The binder covers a varied surface on a bacterial Clan AA aspartic protease: strands bearing nonpolar and aromatic side chains, flanked by charged loops and a partly acidic helical stretch.

Target sequence: MGLVTAKIQLKNPRESSLRPVEVEALADSGAVHLCIPKHVQLQLDLDEIDRKEVTLADGSKKKVPYVGPIEVRFKNRVGFTGALVMGDQTLLGAIPMEDMDLVITPRDRKPDINPESPNIATSIVK

Starting minibinder, 63 residues: MTRAEKREIQRPADQRLIPLFRRKAERLRRALERNRADGFKASRLQERLDAPRLFVSRKERMQ

This is the structural model for those sequences.
Amino acid sequence: MGLVTAKIQLKNPRESSLRPVEVEALADSGAVHLCIPKHVQLQLDLDEIDRKEVTLADGSKKKVPYVGPIEVRFKNRVGFTGALVMGDQTLLGAIPMEDMDLVITPRDRKPDINPESPNIATSIVK
Amino acid sequence: MTRAEKREIQRPADQRLIPLFRRKAERLRRALERNRADGFKASRLQERLDAPRLFVSRKERMQ
């Protein structure tokens, strides 16, 4: 399976004066959560609300900050989720994709809205 | 800016956001109950439910 990216906007919904950050996120079904680099956390002034243990590729375990809330926007979908602060690239994991009801279309190799599900009751639809 | 001043700036947004996070948590809780027999779906729904619960719980403790 090749790399799939999506252009998303991230915003701190608790600080309306901060501009959204637009990032090219890697859609990664192996990741569960949204993951963001430290510089994105700092740019959005996101508060740490928890710490979560992750298993690294070498099998070792590490606790990383979990920050939020984060407003995530893709096309006409919006969701609210937290993110792990780790790595140097934004990863769009399964949870944010499920929250926004996105799927990876095999033909275009891009995340897109699931055409077979009703729209999630999001602020965009309602 | 002090931490106290930052919290005062955030307070109006938090007041608007708490009902939204509670509604999302309630929708996910109902979906979890409907899908309890599907272990994989239930586990993922539980993880999705944890985030809005943290958002609300943290705000309620920050008075």

The binder meets this surface with two helices. All structures and binding effects here are computed, not measured. Each design is made from, and compared with, the best so far, called the incumbent, and only advantageous changes carry forward.

K6R+K24Y+R58K is predicted to be damaging. In the starting binder, Lys6 forms salt bridges with target Asp45 and Asp47, Lys24 bonds to target Asp99 and the Phe80 backbone, and Arg58 lies near target Arg14. The variant cannot be placed reliably, so its contacts offer no explanation.

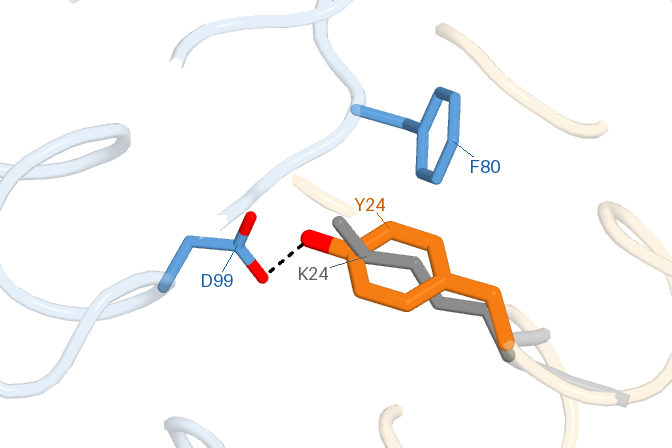
K24Y beside target Phe80 and Asp99, with the old side chain gray, the new one orange and target residues blue. Only one of the repeated predictions is pictured each time, with dashes for its possible hydrogen bonds; the text goes by what most predictions agree on, which may be fewer bonds.

R58Y is predicted to be advantageous and becomes the incumbent. On helix 2, Arg58 holds a positive charge close to the target's Arg14, whereas tyrosine rests against target Asp47 and Ile49. Both the relief of repulsion and the added packing probably help.

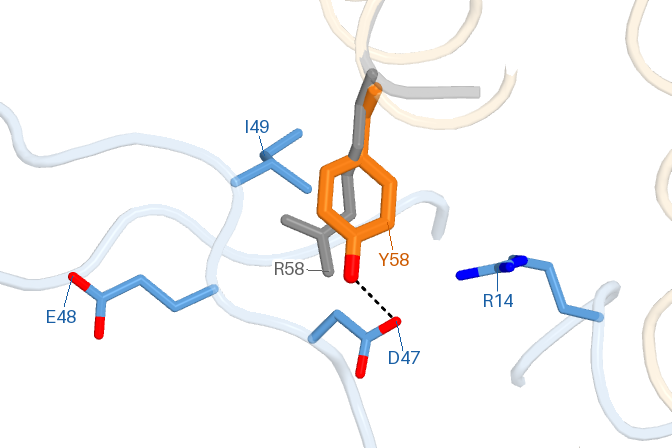
R58Y among target Arg14, Asp47, Glu48 and Ile49.

A51I is advantageous in the prediction and is kept. The small helix 2 alanine only grazes target Tyr66, while isoleucine reaches target Pro69, Thr81 and Gly82. A larger nonpolar group plausibly fills spare room, though the binder also shifts.

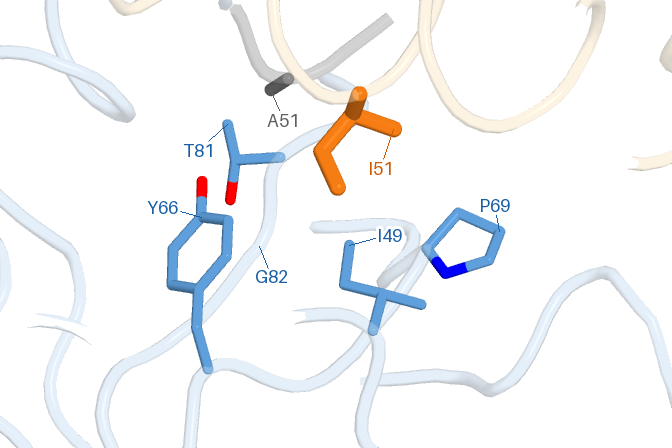
A51I with target Tyr66, Pro69, Thr81 and Gly82.

E47Q is predicted to be tolerated, leaving the incumbent in place. This helix 2 position trades a salt bridge with target Lys52 for a hydrogen bond to target His33, apparently an even exchange, and still touches target Ile95.

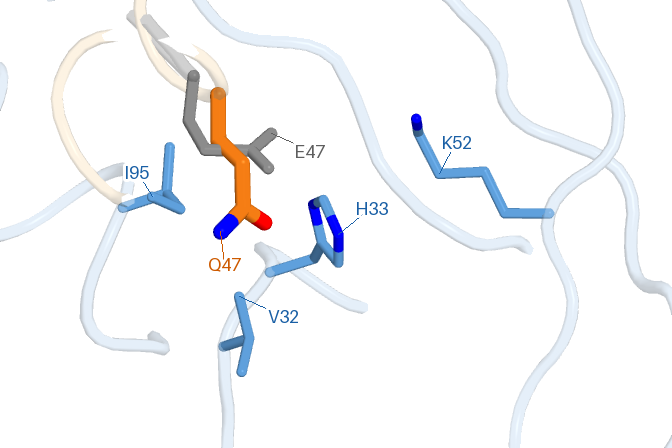
E47Q near target Val32, His33, Lys52 and Ile95.

For Q10M+L20M, the predicted effect is neutral. On helix 1, Met10 gives up glutamine's hydrogen bond and packing with target Arg14, while Met20 leans on target Phe80 as leucine does. New contacts nearby may offset the loss.

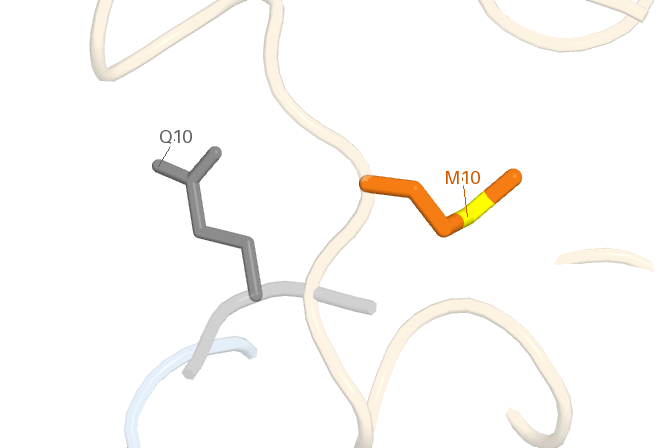
Q10M, with the old binder laid onto the new pose and no target residue close enough to draw.

Q10E+A13D is predicted to be advantageous, and both carry forward. Glu10 loses its hold on target Arg14. Where Ala13 simply touches that arginine, Asp13 adds a backbone hydrogen bond to it and also bonds to target Ser16. These loop contacts may explain the gain, but the paired substitutions and a shifted pose leave the credit uncertain.

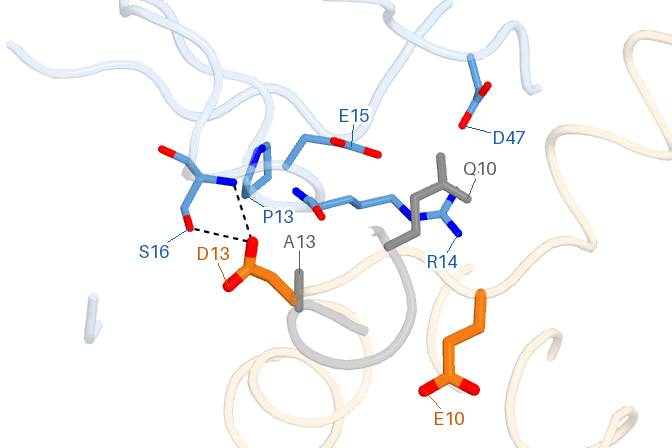
A13D and Q10E beside target Arg14, Glu15 and Ser16.

E10Q+P52M comes out as damaging in the prediction. Neither residue at binder position 10 makes a lasting contact, while Met52, unlike proline, reaches target Phe80. The binder moves and its Arg3 loses a salt bridge to target Glu48, so the new packing may come at a cost elsewhere.

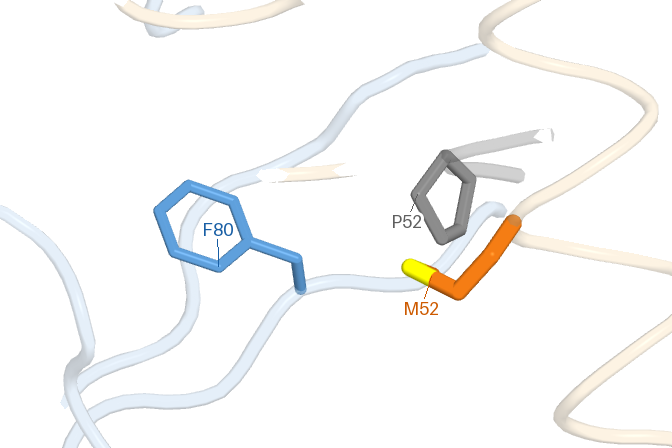
P52M next to target Phe80.

T2S+I9R+D14T is predicted to be severely damaging. In the incumbent, Thr2 has no steady partner, but the Ile9 backbone and the Asp14 carboxylate both engage target Arg14. Removing that salt bridge is a reasonable suspect, although the variant has no dependable pose to inspect.

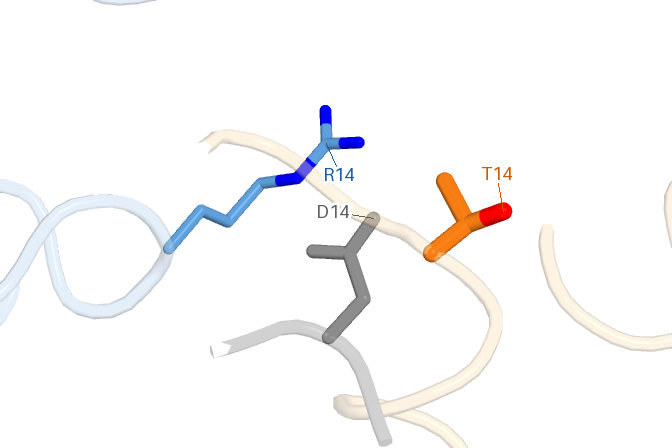
D14T near target Arg14, with the variant laid onto the earlier design's pose.

With R11N+R48N, the predicted damage is large. Binder Arg11 pairs with target Glu15, Asp45 and Asp47, and binder Arg48 with target Asp99. In a shifted pose, Asn11 merely brushes target Arg14, while Asn48 touches target Ile95 and hydrogen-bonds to Asp99. Neutral amides seem poor replacements for positive charges facing these acids.

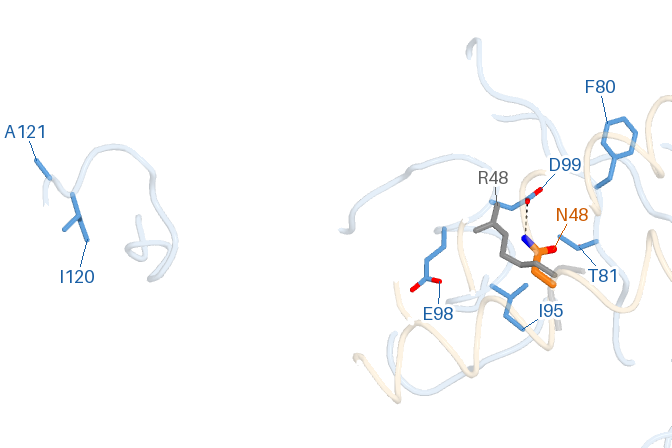
R48N with target residues including Ile95, Glu98 and Asp99.

E10Q+D13A+K59L is predicted to be advantageous and takes over as incumbent. Gln10 regains its hydrogen bond to target Arg14, and Ala13 gives up the bonds to target Ser16. On helix 2, Leu59 packs against that same arginine, where lysine places a like charge. Because positions 10 and 13 revert, this design differs from the earlier A51I incumbent only by K59L. The advance over that design therefore belongs to leucine, probably because packing replaces repulsion.

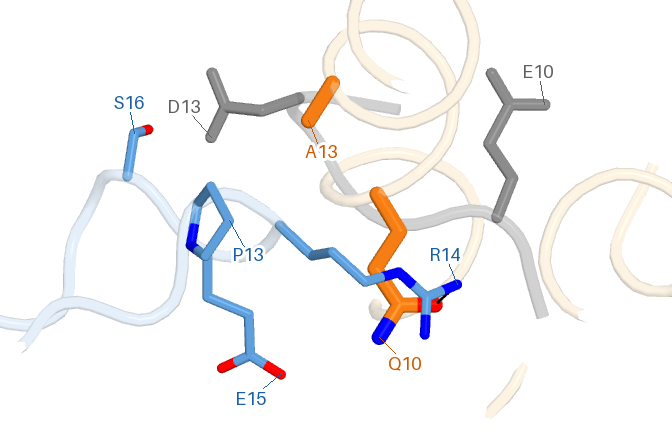
D13A and E10Q beside target Pro13, Arg14, Glu15 and Ser16.

I9R+K24W, both on helix 1, is computed to be advantageous and is adopted. Ile9 hardly reaches the target, whereas Arg9 forms a salt bridge with its Glu15. Trp24 exchanges lysine's bonds to target Asp99 and the Phe80 backbone for packing against Phe80 and Thr122. Either could drive the gain, and I9R evidently need not be harmful outside T2S+I9R+D14T.

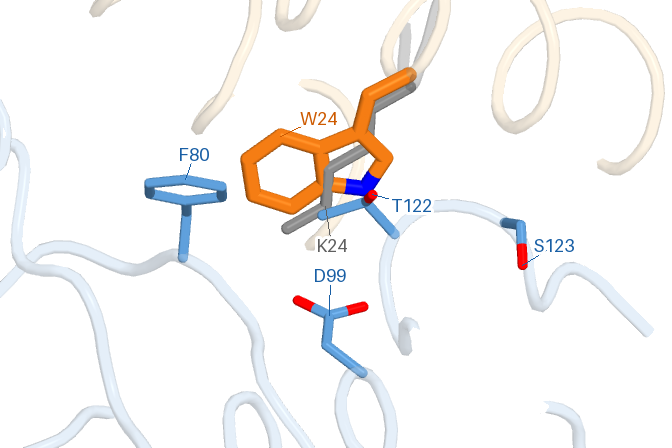
K24W among target Phe80, Asp99, Thr122 and Ser123.

R48N alone is predicted to be damaging. The helix 2 arginine lies along target Ile95, Glu98 and Asp99 and forms a salt bridge with the last. Asparagine manages only a hydrogen bond to Glu98, suggesting that both length and charge matter here.

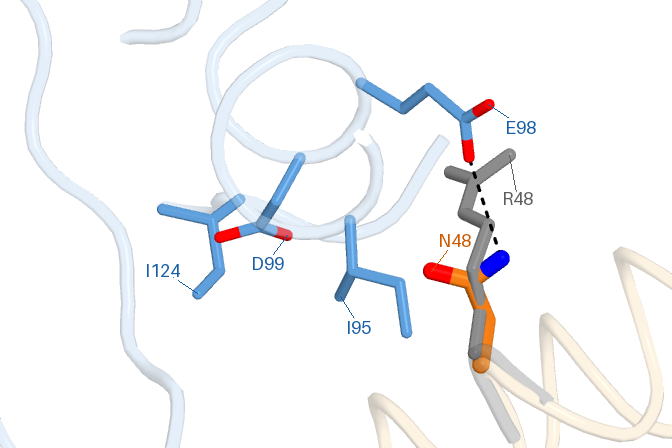
R48N near target Ile95, Glu98, Asp99 and Ile124.

R44N+Y58R is strongly damaging in the prediction. On helix 2, Asn44 reduces a salt bridge and packing with target Glu98 to a hydrogen bond. Arg58 still touches target Ile49 and bonds to its backbone, but loses tyrosine's hydrogen bond and packing with target Asp47. Both losses may contribute.

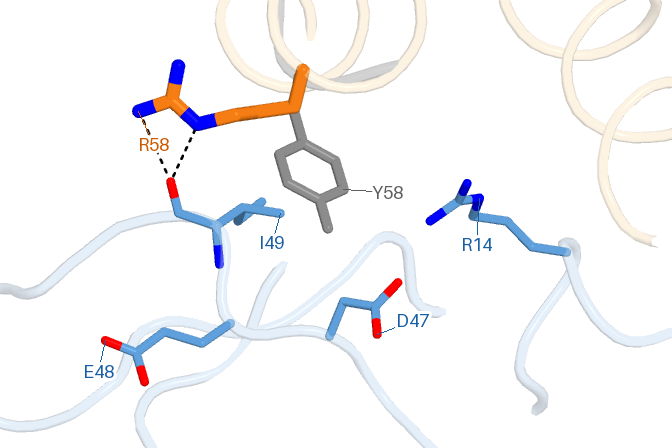
Y58R among target Arg14, Asp47, Glu48 and Ile49.

F21L is predicted to be damaging. The helix 1 phenylalanine spans target Pro69 and Phe80, while leucine reaches only Phe80. The broad ring seems to cover this nonpolar patch better.

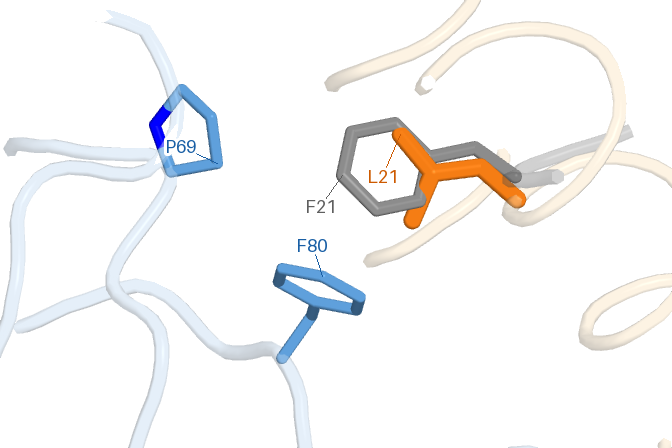
F21L beside target Pro69 and Phe80.

The prediction for R27N+R44I+L54V is damaging. Asn27 swaps a glancing contact with target Ser123 for packing against target Val125. Ile44 loses the salt bridge to target Glu98, and the shorter Val54 keeps target Ile49 but drops Asp50 and Tyr66. These helix 2 losses probably outweigh the new contact.

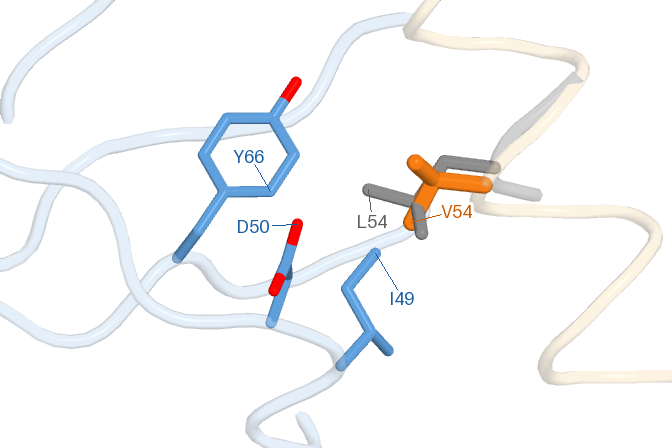
L54V with target Ile49, Asp50 and Tyr66.

Q10E is predicted to be tolerated, and the incumbent stays. Glutamine hydrogen-bonds to target Arg14 and Glu15. Glutamate makes a salt bridge with Arg14 but sits near the target's negative Glu15 and Asp47, so attraction and repulsion may cancel.

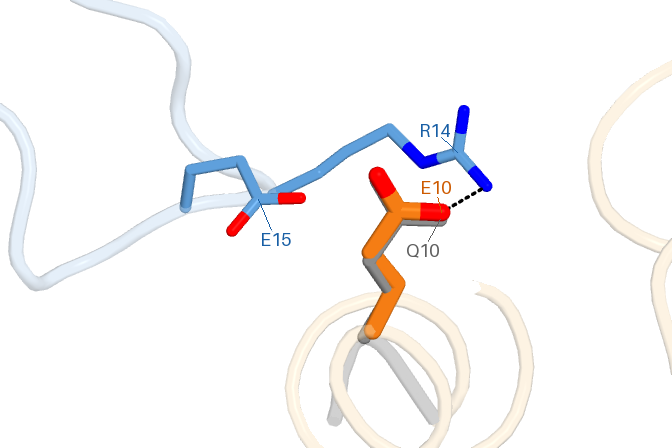
Q10E next to target Arg14 and Glu15.

L20W is modelled as damaging. Leucine rests on target Phe80, and tryptophan extends to target Gly79 and Ile124 as well. However, the binder shifts and its Trp24 loses Phe80, which suggests that two bulky rings a helical turn apart compete for space.

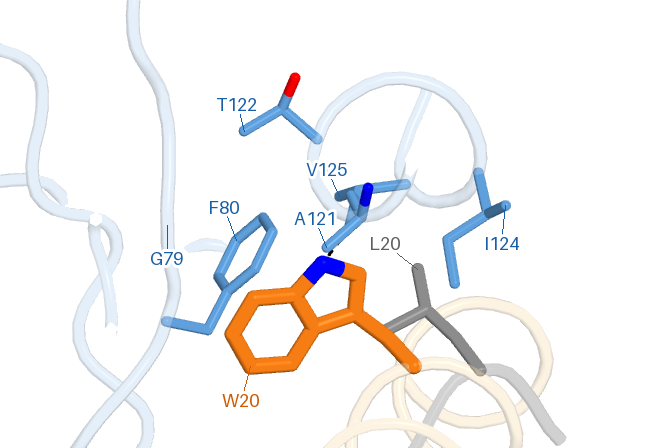
L20W with target residues including Gly79, Phe80 and Ile124.

R9K+R48S+I51L is predicted to be highly damaging. Lys9 loses the salt bridge to target Glu15, and Ser48 keeps target Ile95 but lets go of Glu98 and Asp99. Leu51 settles against target His33 and Tyr66, which the incumbent's Ile51 only skims. The pose moves, and binder Lys6 and Arg44 lose salt bridges too, so weaker charge pairing is a likely cause.

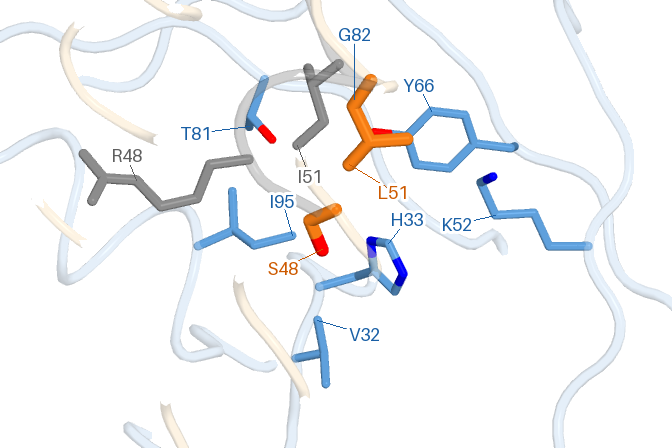
I51L and R48S with target residues including His33, Tyr66 and Ile95.

The best design overall is the incumbent established by I9R+K24W. It carries I9R+K24W+A51I+R58Y+K59L, is predicted to be far better than the start, and has a confidently modelled interface.

Final sequence: MTRAEKRERQRPADQRLIPLFRRWAERLRRALERNRADGFKASRLQERLDIPRLFVSYLERMQ

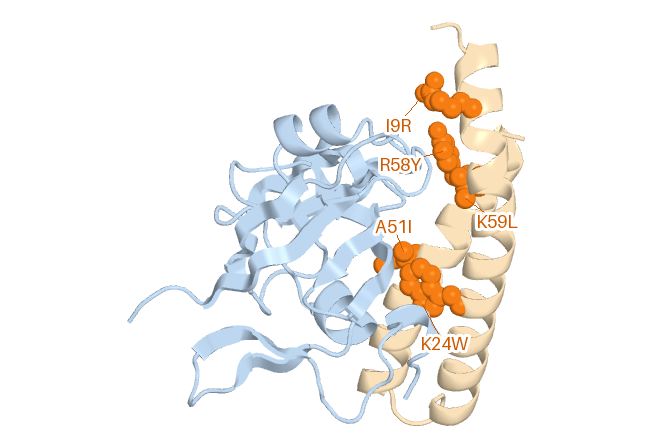
The whole final complex, with the target pale blue, the binder pale orange and side chains that differ from the start as orange spheres.

Against this target, the predictions favor a nonpolar centre with matched charges around it. On helix 1, Leu17, Leu20, Phe21 and Trp24 gather around target Phe80, with a ring preferred at 21 and moderate size at 20. On helix 2, Leu54, Phe55 and Tyr58 cover target Ile49, and isoleucine is favored over alanine at 51. Around this centre, binder Lys6, Arg9, Arg44 and Arg48 offer long, positive side chains to the target's acids, with the clearest evidence for Arg48. Target Arg14 is met by an acid at binder position 14 and leucine at 59, while position 10 is permissive.

The predictions argue against positive charges at binder positions 58 and 59, shorter side chains at 21 and 48, and tryptophan at 20 alongside Trp24. Less certainly, since these changes come only in combinations, they also discourage removing the charges at 14 and 44 or shortening Leu54.